A nanobody against an ABM domain-containing protein

A lone asparagine sat on a helix at the binding site of the target, an ABM domain-containing protein, between a valine and an aspartate. Leucines, prolines and an arginine on a strand gave the wider site a similarly mixed character. All structures and effects described here were predicted by modelling, and none was checked by experiment.

Target sequence: MDGTGRIGRLMMMRAQPGRGSELADALVRVAEGLRGFPGCELYLVSQDRSAPDTVRVTEVWADEAAAQAALAAPAADSTAPSVNDVLAMLAGPPERVDVVPLGGVGAGDAGR

Starting nanobody: EVQLVESGGGLVQAGGSLRLSCVASGIILDGHLNAWYRQPPGNERDWVATIKNAKLQYADSVKGRFTVSRDNAKNTLYLQMNSLEPEDTATYYCWDFNHNIWGQGTLVTVSS

Predicted structure:
């Protein structure tokens, strides 16, 4: 409860040249599918202003189990990209930094 | 300690076959998103194949020639590579997305 078990991920994904906006749109659709998903506290998609083919995702999950359940869940609809579809758009592997969320504004605050 | 260790690389003539193995220790691969990537000499690491439960996906350049599989009893990811071409020459890496762990790679050289 007190922050024990909460996990965060900082994802950086580089699209194939010229496909940054397509990747960003795909990831926003992934985020839309997570609306109300149990334990998803933040899934923020951001396109790098200086490198438009680079897209970043900031994630906060209530615990590891929630993050794993989201990964296992089917796509929100038949046109939404899967994790595999996202990986296929990339110029290289996604970079992931696992972090411990310490707090902040807008990241799953209770009673807001 | 969590490790992924690739093996099975080597020198093979064009048209030949190889099977790569990726043995996991310290984690259980069952249910995970696992992938094979490859890094051709002087190039970036490129996506090859992904396995998640029963869902398999391949890069266009390897479809019909490569098969990814996982033996959960042996905690081992495989890449069967058939009809090898000189362009398949690369260091091959396995990846576990769920724990963000990479192997150290195994070199495949395809001679003409």
């Amino acid at each position: 409860m007190d922050g024990t078990g909460r996990i965060g991920r900082l994802m950086m994904m580089r699209a194939q040249p010229g496909r940054g906006s397509e990747l960003a749109d795909a990831l926003v659709r992934v985020a839309e599918g997570l609306r109300g998903f149990p334990g998803c506290e933040l899934y923020l998609v951001s396109q790098d202003r200086s490198a438009p083919d680079t897209v970043r995702v900031t994630e906060v999950w209530a615990d590891e189990a929630a993050a794993q359940a989201a990964l296992a869940a089917p796509a929100a609809d038949s046109t939404a990209p899967s994790v595999n579809d996202v990986l296929a758009m990339l110029a290289g592997p996604p970079e992931r930094v696992d972090v411990v969320p310490l707090g902040g504004v807008g990241a799953g605050d209770a009673g807001r | 300690e969590v490790q992924l260790v690739e093996s099975g690389g080597g020198l093979v003539q064009a048209g030949g076959s190889l099977r790569l193995s990726c043995v996991a220790s310290g984690i259980i691969l069952d249910g995970h998103l696992n992938a094979w990537y490859r890094q051709p000499p002087g190039n970036e690491r490129d996506w090859v194949a992904t396995i998640k439960n029963a869902k398999l996906q391949y890069a266009d350049s390897v479809k019909g020639r490569f098969t990814v599989s996982r033996d959960n009893a042996k905690n081992t990811l495989y890449l069967q590579m058939n009809s090898l071409e000189p362009e398949d020459t690369a260091t091959y890496y396995c990846w576990d997305f769920n724990h963000n762990i990479w192997g150290q790679g195994t070199l495949v050289t395809v001679s003409s």

Residues were numbered sequentially along each chain, without an antibody scheme. Among the nanobody's binding loops, CDR1 met target Leu71 and Val83, CDR2 reached target Leu71, Ser82 and Asn84, and CDR3 spanned target Gln68, Leu71, Leu87, Pro94 and Arg96. Each mutant was made from the best nanobody so far, called the baseline.

Editing glutamine 57 to lysine in CDR2 and asparagine 98 to glutamine in CDR3 left the prediction essentially unchanged. Lys57 still lay against target Asn84 and added a salt bridge to target Asp85. Gln98 rested on target Leu71 but gave up the hydrogen bonds to target Gln68 and Arg96, so the two effects may have cancelled.

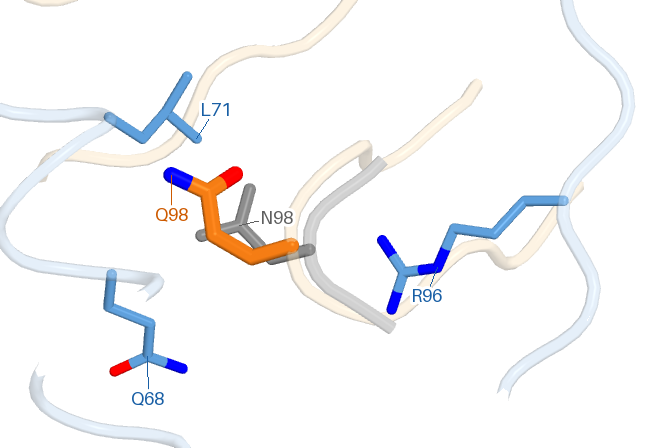
Asparagine 98 to glutamine, with the old side chain gray, the new one orange, and target Gln68, Leu71 and Arg96 blue. Here and below, any dashes link polar atoms that lie close in one sampled model; the text goes by what most predictions agree on, which may be fewer bonds.

Threonine 50 to glutamate in CDR2, with asparagine 98 to alanine and asparagine 100 to aspartate in CDR3, produced a large predicted loss. The mutant could not be placed reliably on the target. Alanine lacked the amide that had bonded to target Gln68, and glutamate may have crowded target Asn84, but no single edit could be blamed.

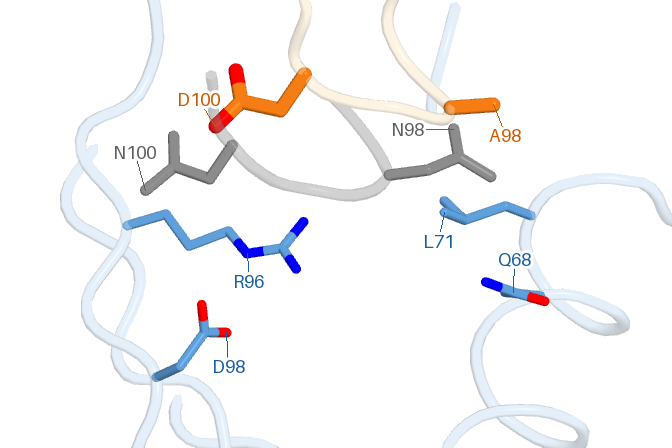
Asparagine 98 to alanine and asparagine 100 to aspartate, beside target Gln68, Leu71, Arg96 and Asp98.

A mutant combining leucine 33 to phenylalanine in CDR1 with threonine 50 to serine and lysine 52 to valine in CDR2 came out level with the baseline. The ring extended the nonpolar contact from target Leu71 and Val83 to Leu87, and Ser50 hydrogen-bonded to target Asn84. Val52, however, lost the lysine's bond to the backbone of target Leu71 and only grazed that residue.

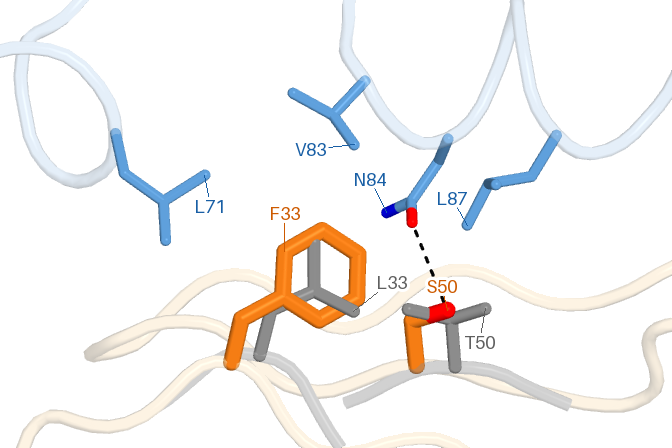
Leucine 33 to phenylalanine and threonine 50 to serine, with target Leu71, Val83, Asn84 and Leu87.

Leucine 33 to isoleucine together with lysine 52 to glycine brought a predicted gain, and both edits entered the baseline. Neither position now packed against target Leu71, although Ile33 kept target Val83. Instead, binder Lys55 settled against target Asn84 with a backbone hydrogen bond, and binder Gln57 bonded to the backbone of target Asp85. Removing a long side chain may have let CDR2 approach this helix, though the edits were not tested separately.

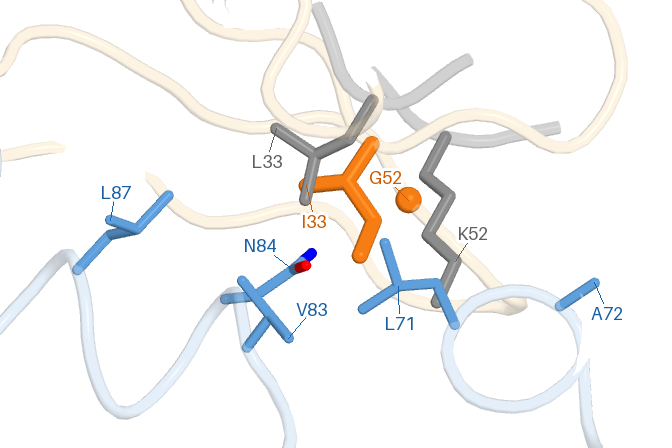
Leucine 33 to isoleucine and lysine 52 to glycine, with target Leu71, Val83, Asn84 and Leu87.

The next mutant carried asparagine 53 to isoleucine in CDR2, with asparagine 98 to leucine and histidine 99 to tyrosine in CDR3, and suffered a large predicted loss. No dependable arrangement of the complex emerged. Binder Asn53 had hydrogen-bonded to the backbone of target Leu71, and binder Asn98 to target Gln68, so replacing both amides with hydrocarbon plausibly loosened two loops at once.

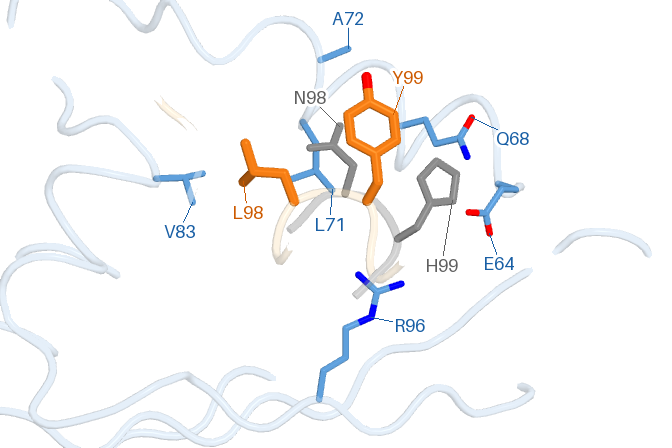
Asparagine 98 to leucine and histidine 99 to tyrosine, near target Glu64, Gln68, Leu71 and Arg96.

With isoleucine 51 to glutamate, asparagine 53 to serine and asparagine 100 to arginine, the predicted loss was large and the binding geometry uncertain. Binder Ile51 had scarcely reached target Asn84, so a charge there may have disturbed CDR2 itself. Arginine might also have been repelled by target Arg96, on which binder Asn100 had rested.

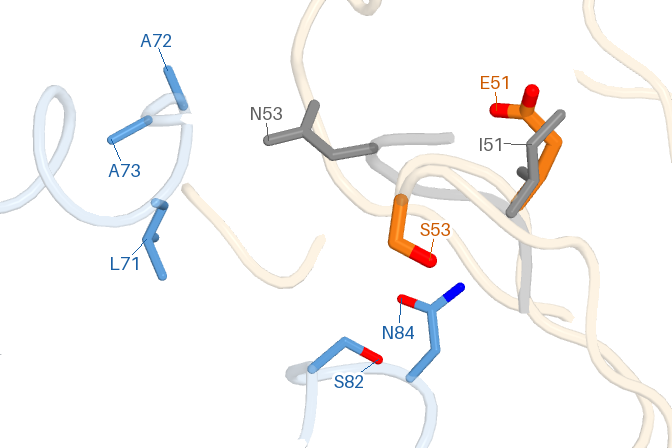
Asparagine 53 to serine and isoleucine 51 to glutamate, laid onto the baseline pose near target Leu71, Ser82 and Asn84.

Threonine 50 to tyrosine, asparagine 53 to isoleucine and asparagine 100 to threonine together gave a large predicted loss. The original residues had touched target Asn84, Leu71 and Arg96, respectively. Extra bulk beside the helix and the removal of two amides were possible causes, but there was no trustworthy pose from which to judge.

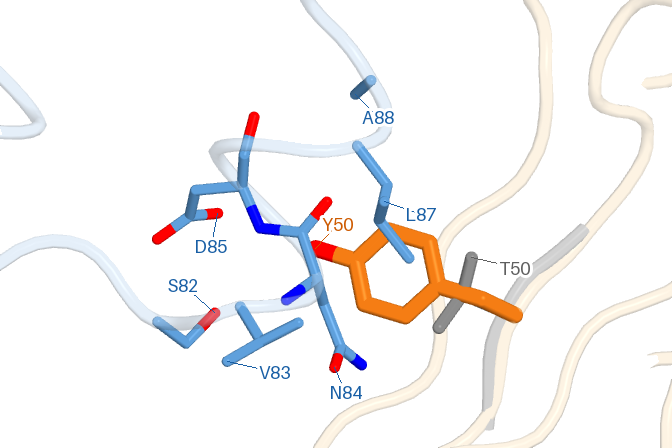
Threonine 50 to tyrosine, laid onto the baseline pose beside target Asn84, Asp85, Leu87 and Ala88.

Isoleucine 51 to valine, glycine 52 to aspartate and asparagine 100 to glutamine made no appreciable predicted difference. Asp52 only brushed target Asn84, as glycine had, Val51 made no lasting contact, and Gln100 stayed on target Arg96. Binder Asn98 lost its contacts with target Gln68 and Leu71, and the remaining contacts did not explain why this was tolerated.

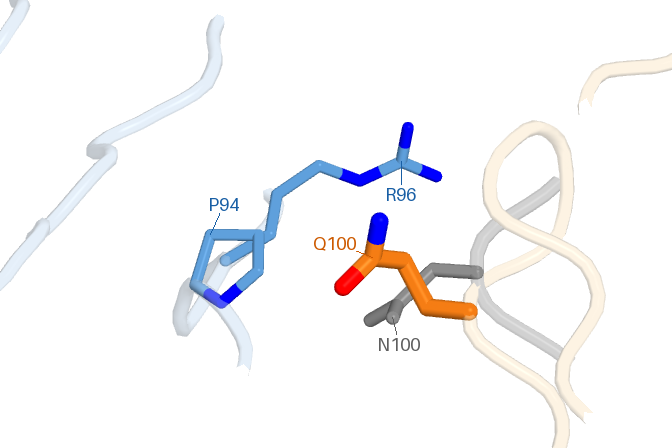
Asparagine 100 to glutamine, with target Pro94 and Arg96.

The single CDR2 edit of lysine 55 to leucine led to a predicted loss. Lysine had formed a salt bridge with target Asp85 and a backbone hydrogen bond with target Asn84, whereas leucine lay on target Leu87 and Ala88. The nanobody shifted: its Trp47 moved from target Ala88 to Gly92 and Pro93, and its Thr50 and Gln57 no longer packed against target Asn84. The lysine thus appeared to hold CDR2 in register with the helix.

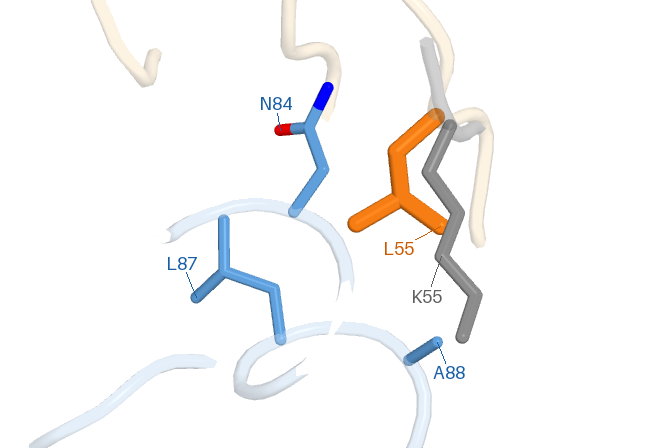
Lysine 55 to leucine, with the old binder laid onto the new pose beside target Asn84, Leu87 and Ala88.

Glutamine 57 to methionine was predicted to be neutral. Methionine gave up the hydrogen bonds to target Asp85 but lay against both that residue and target Asn84, suggesting that packing could substitute for polar contact here.

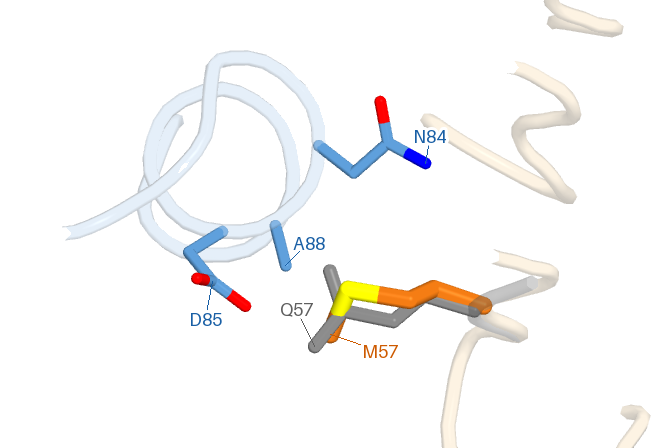
Glutamine 57 to methionine, with target Asn84, Asp85 and Ala88.

Asparagine 100 to aspartate, made alone, yielded a predicted gain and was carried forward. Both side chains rested on target Arg96, so the contacts offered no explanation. A negative charge beside the arginine was probably favorable, although no salt bridge appeared. The earlier loss involving this edit therefore probably arose from its companions or its different background.

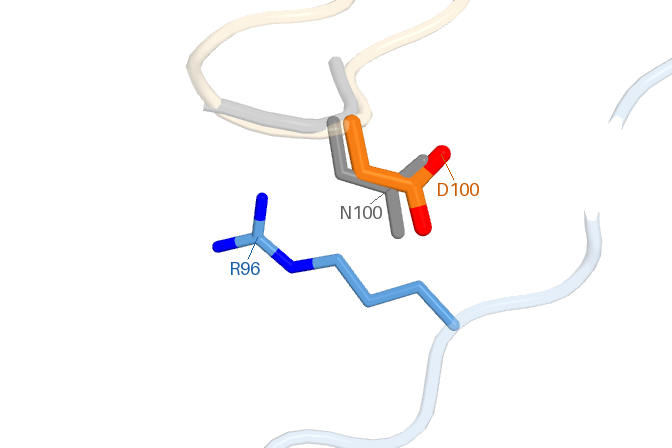
Asparagine 100 to aspartate, beside target Arg96.

Within CDR3, asparagine 98 to aspartate, histidine 99 to isoleucine and aspartate 100 to leucine caused a large predicted loss. The complex had no well-defined pose. Leucine removed the negative charge beside target Arg96, and aspartate, unlike asparagine, could not donate a side-chain hydrogen bond to target Gln68. Either could have contributed.

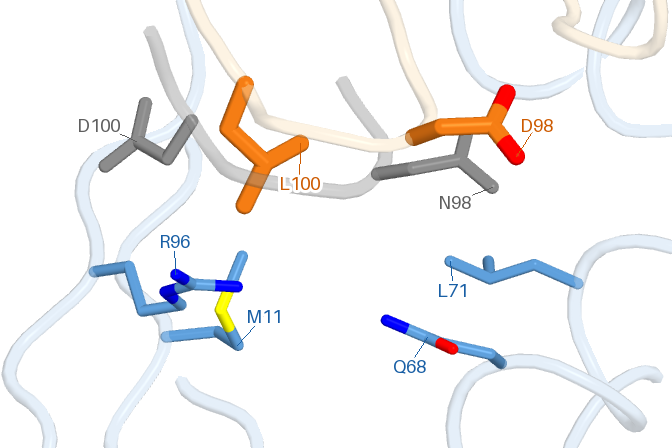
Asparagine 98 to aspartate and aspartate 100 to leucine, with target Met11, Gln68, Leu71 and Arg96.

When threonine 50 to tyrosine, lysine 55 to tyrosine and histidine 99 to asparagine were combined, a large predicted loss followed. Tyr50 left target Asn84 for Leu87, Gly92 and Pro93, Tyr55 forfeited the salt bridge to target Asp85, and Asn99 remained peripheral. The nanobody shifted, with its Trp47 moving as it had with leucine at position 55. The new aromatic contacts apparently could not compensate for the displacement.

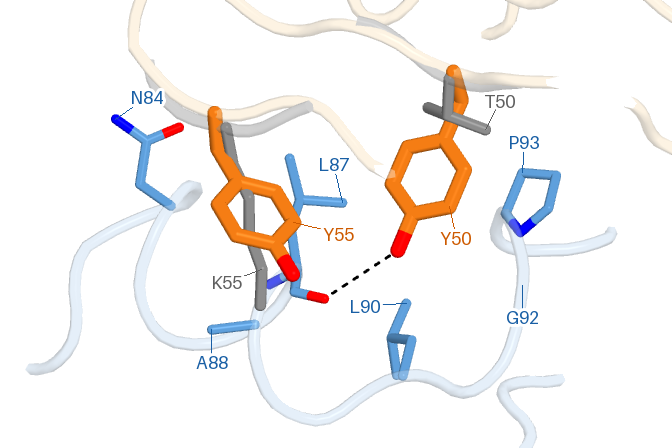
Lysine 55 to tyrosine and threonine 50 to tyrosine, with the old binder laid onto the new pose near target Asn84, Leu87, Ala88 and Pro93.

Isoleucine 33 to tyrosine, phenylalanine 97 to tyrosine and aspartate 100 to tyrosine amounted to neither a predicted gain nor a loss. Tyr33 added contact with target Asn84 and Tyr100 with target Pro94, while Tyr97 in CDR3 kept target Leu71 and Val83. This extra packing may have offset the missing charge and a lost backbone hydrogen bond between binder Asn98 and target Arg96.

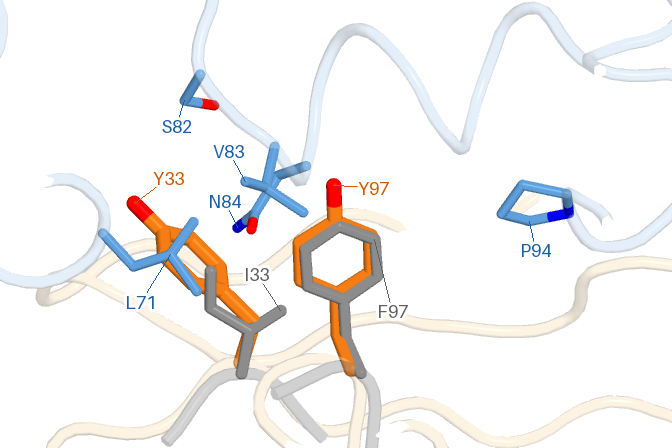
Phenylalanine 97 to tyrosine and isoleucine 33 to tyrosine, with target Leu71, Val83, Asn84 and Pro94.

Glutamine 57 to asparagine, phenylalanine 97 to tyrosine and histidine 99 to glutamine delivered a predicted gain, and this mutant became the baseline. The shorter Asn57 hydrogen-bonded to both target Asn84 and Asp85, where glutamine had bonded only to the latter. Tyr97 reached target Leu87 as well as Leu71 and Val83, while Gln99 stayed at the margin. Binder Asn53 also gained contact with target Ser82 and a bond to the backbone of target Asn84. Both loops seemed better seated, but the credit could not be divided.

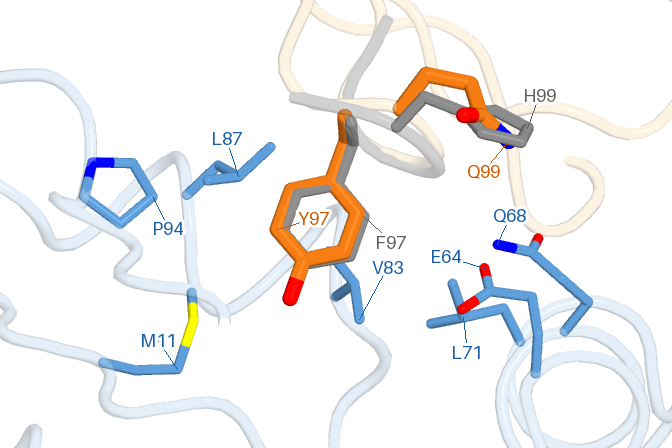
Phenylalanine 97 to tyrosine and histidine 99 to glutamine, near target Glu64, Gln68, Leu71, Val83 and Leu87.

Asparagine 53 to serine, asparagine 98 to arginine and aspartate 100 to glutamate resulted in a large predicted loss. Glu100 formed a salt bridge with target Arg96, but Ser53 let go of target Asn84, and Arg98 lost the hydrogen bonds to target Gln68 and Arg96 along with the packing on Leu71. One ion pair seemingly could not replace two closely fitted amides.

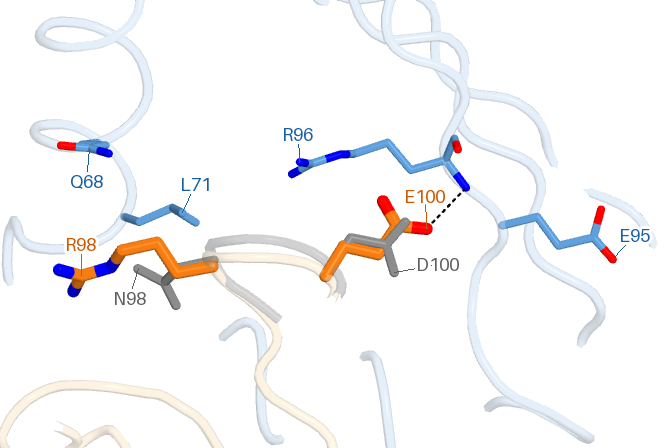
Asparagine 98 to arginine and aspartate 100 to glutamate, with target Gln68, Leu71, Glu95 and Arg96.

The best design overall carried leucine 33 to isoleucine, lysine 52 to glycine, glutamine 57 to asparagine, phenylalanine 97 to tyrosine, histidine 99 to glutamine and asparagine 100 to aspartate. It showed a large predicted gain over the start, and its interface was modelled with confidence.

Final nanobody: EVQLVESGGGLVQAGGSLRLSCVASGIILDGHINAWYRQPPGNERDWVATIGNAKLNYADSVKGRFTVSRDNAKNTLYLQMNSLEPEDTATYYCWDYNQDIWGQGTLVTVSS

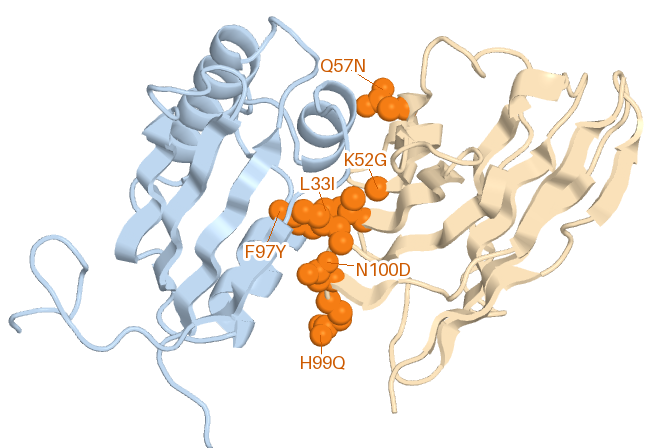
The final complex, with the target pale blue, the nanobody pale orange and the side chains that differ from the start as orange spheres.

Taken together, the predictions favored a polar CDR2 fitted against target Asn84 and Asp85, with glycine at binder position 52, asparagines at 53 and 57, lysine at 55 and a small residue at 50. They favored nonpolar or aromatic cover for target Leu71, Val83 and Leu87, supplied by binder Ile33, Trp95 and Tyr97, while the unedited framework residues Tyr37, Trp47 and Trp102 covered target Ala88 and Pro93. In CDR3, the preferred residues were an asparagine at 98, bonding to target Gln68 and Arg96, and an aspartate at 100 beside that arginine.

Only the preferences for binder Lys55 and Asp100 rested on single edits, and binder positions 33, 52 and 57 accepted varied side chains. The predictions argued against trading Lys55 for a hydrophobic residue and, less directly, against bulk at 50, replacement of Asn53 or removal of the amide at 98. Additional packing brought no predicted benefit when it came with a shift of CDR2 along the target helix.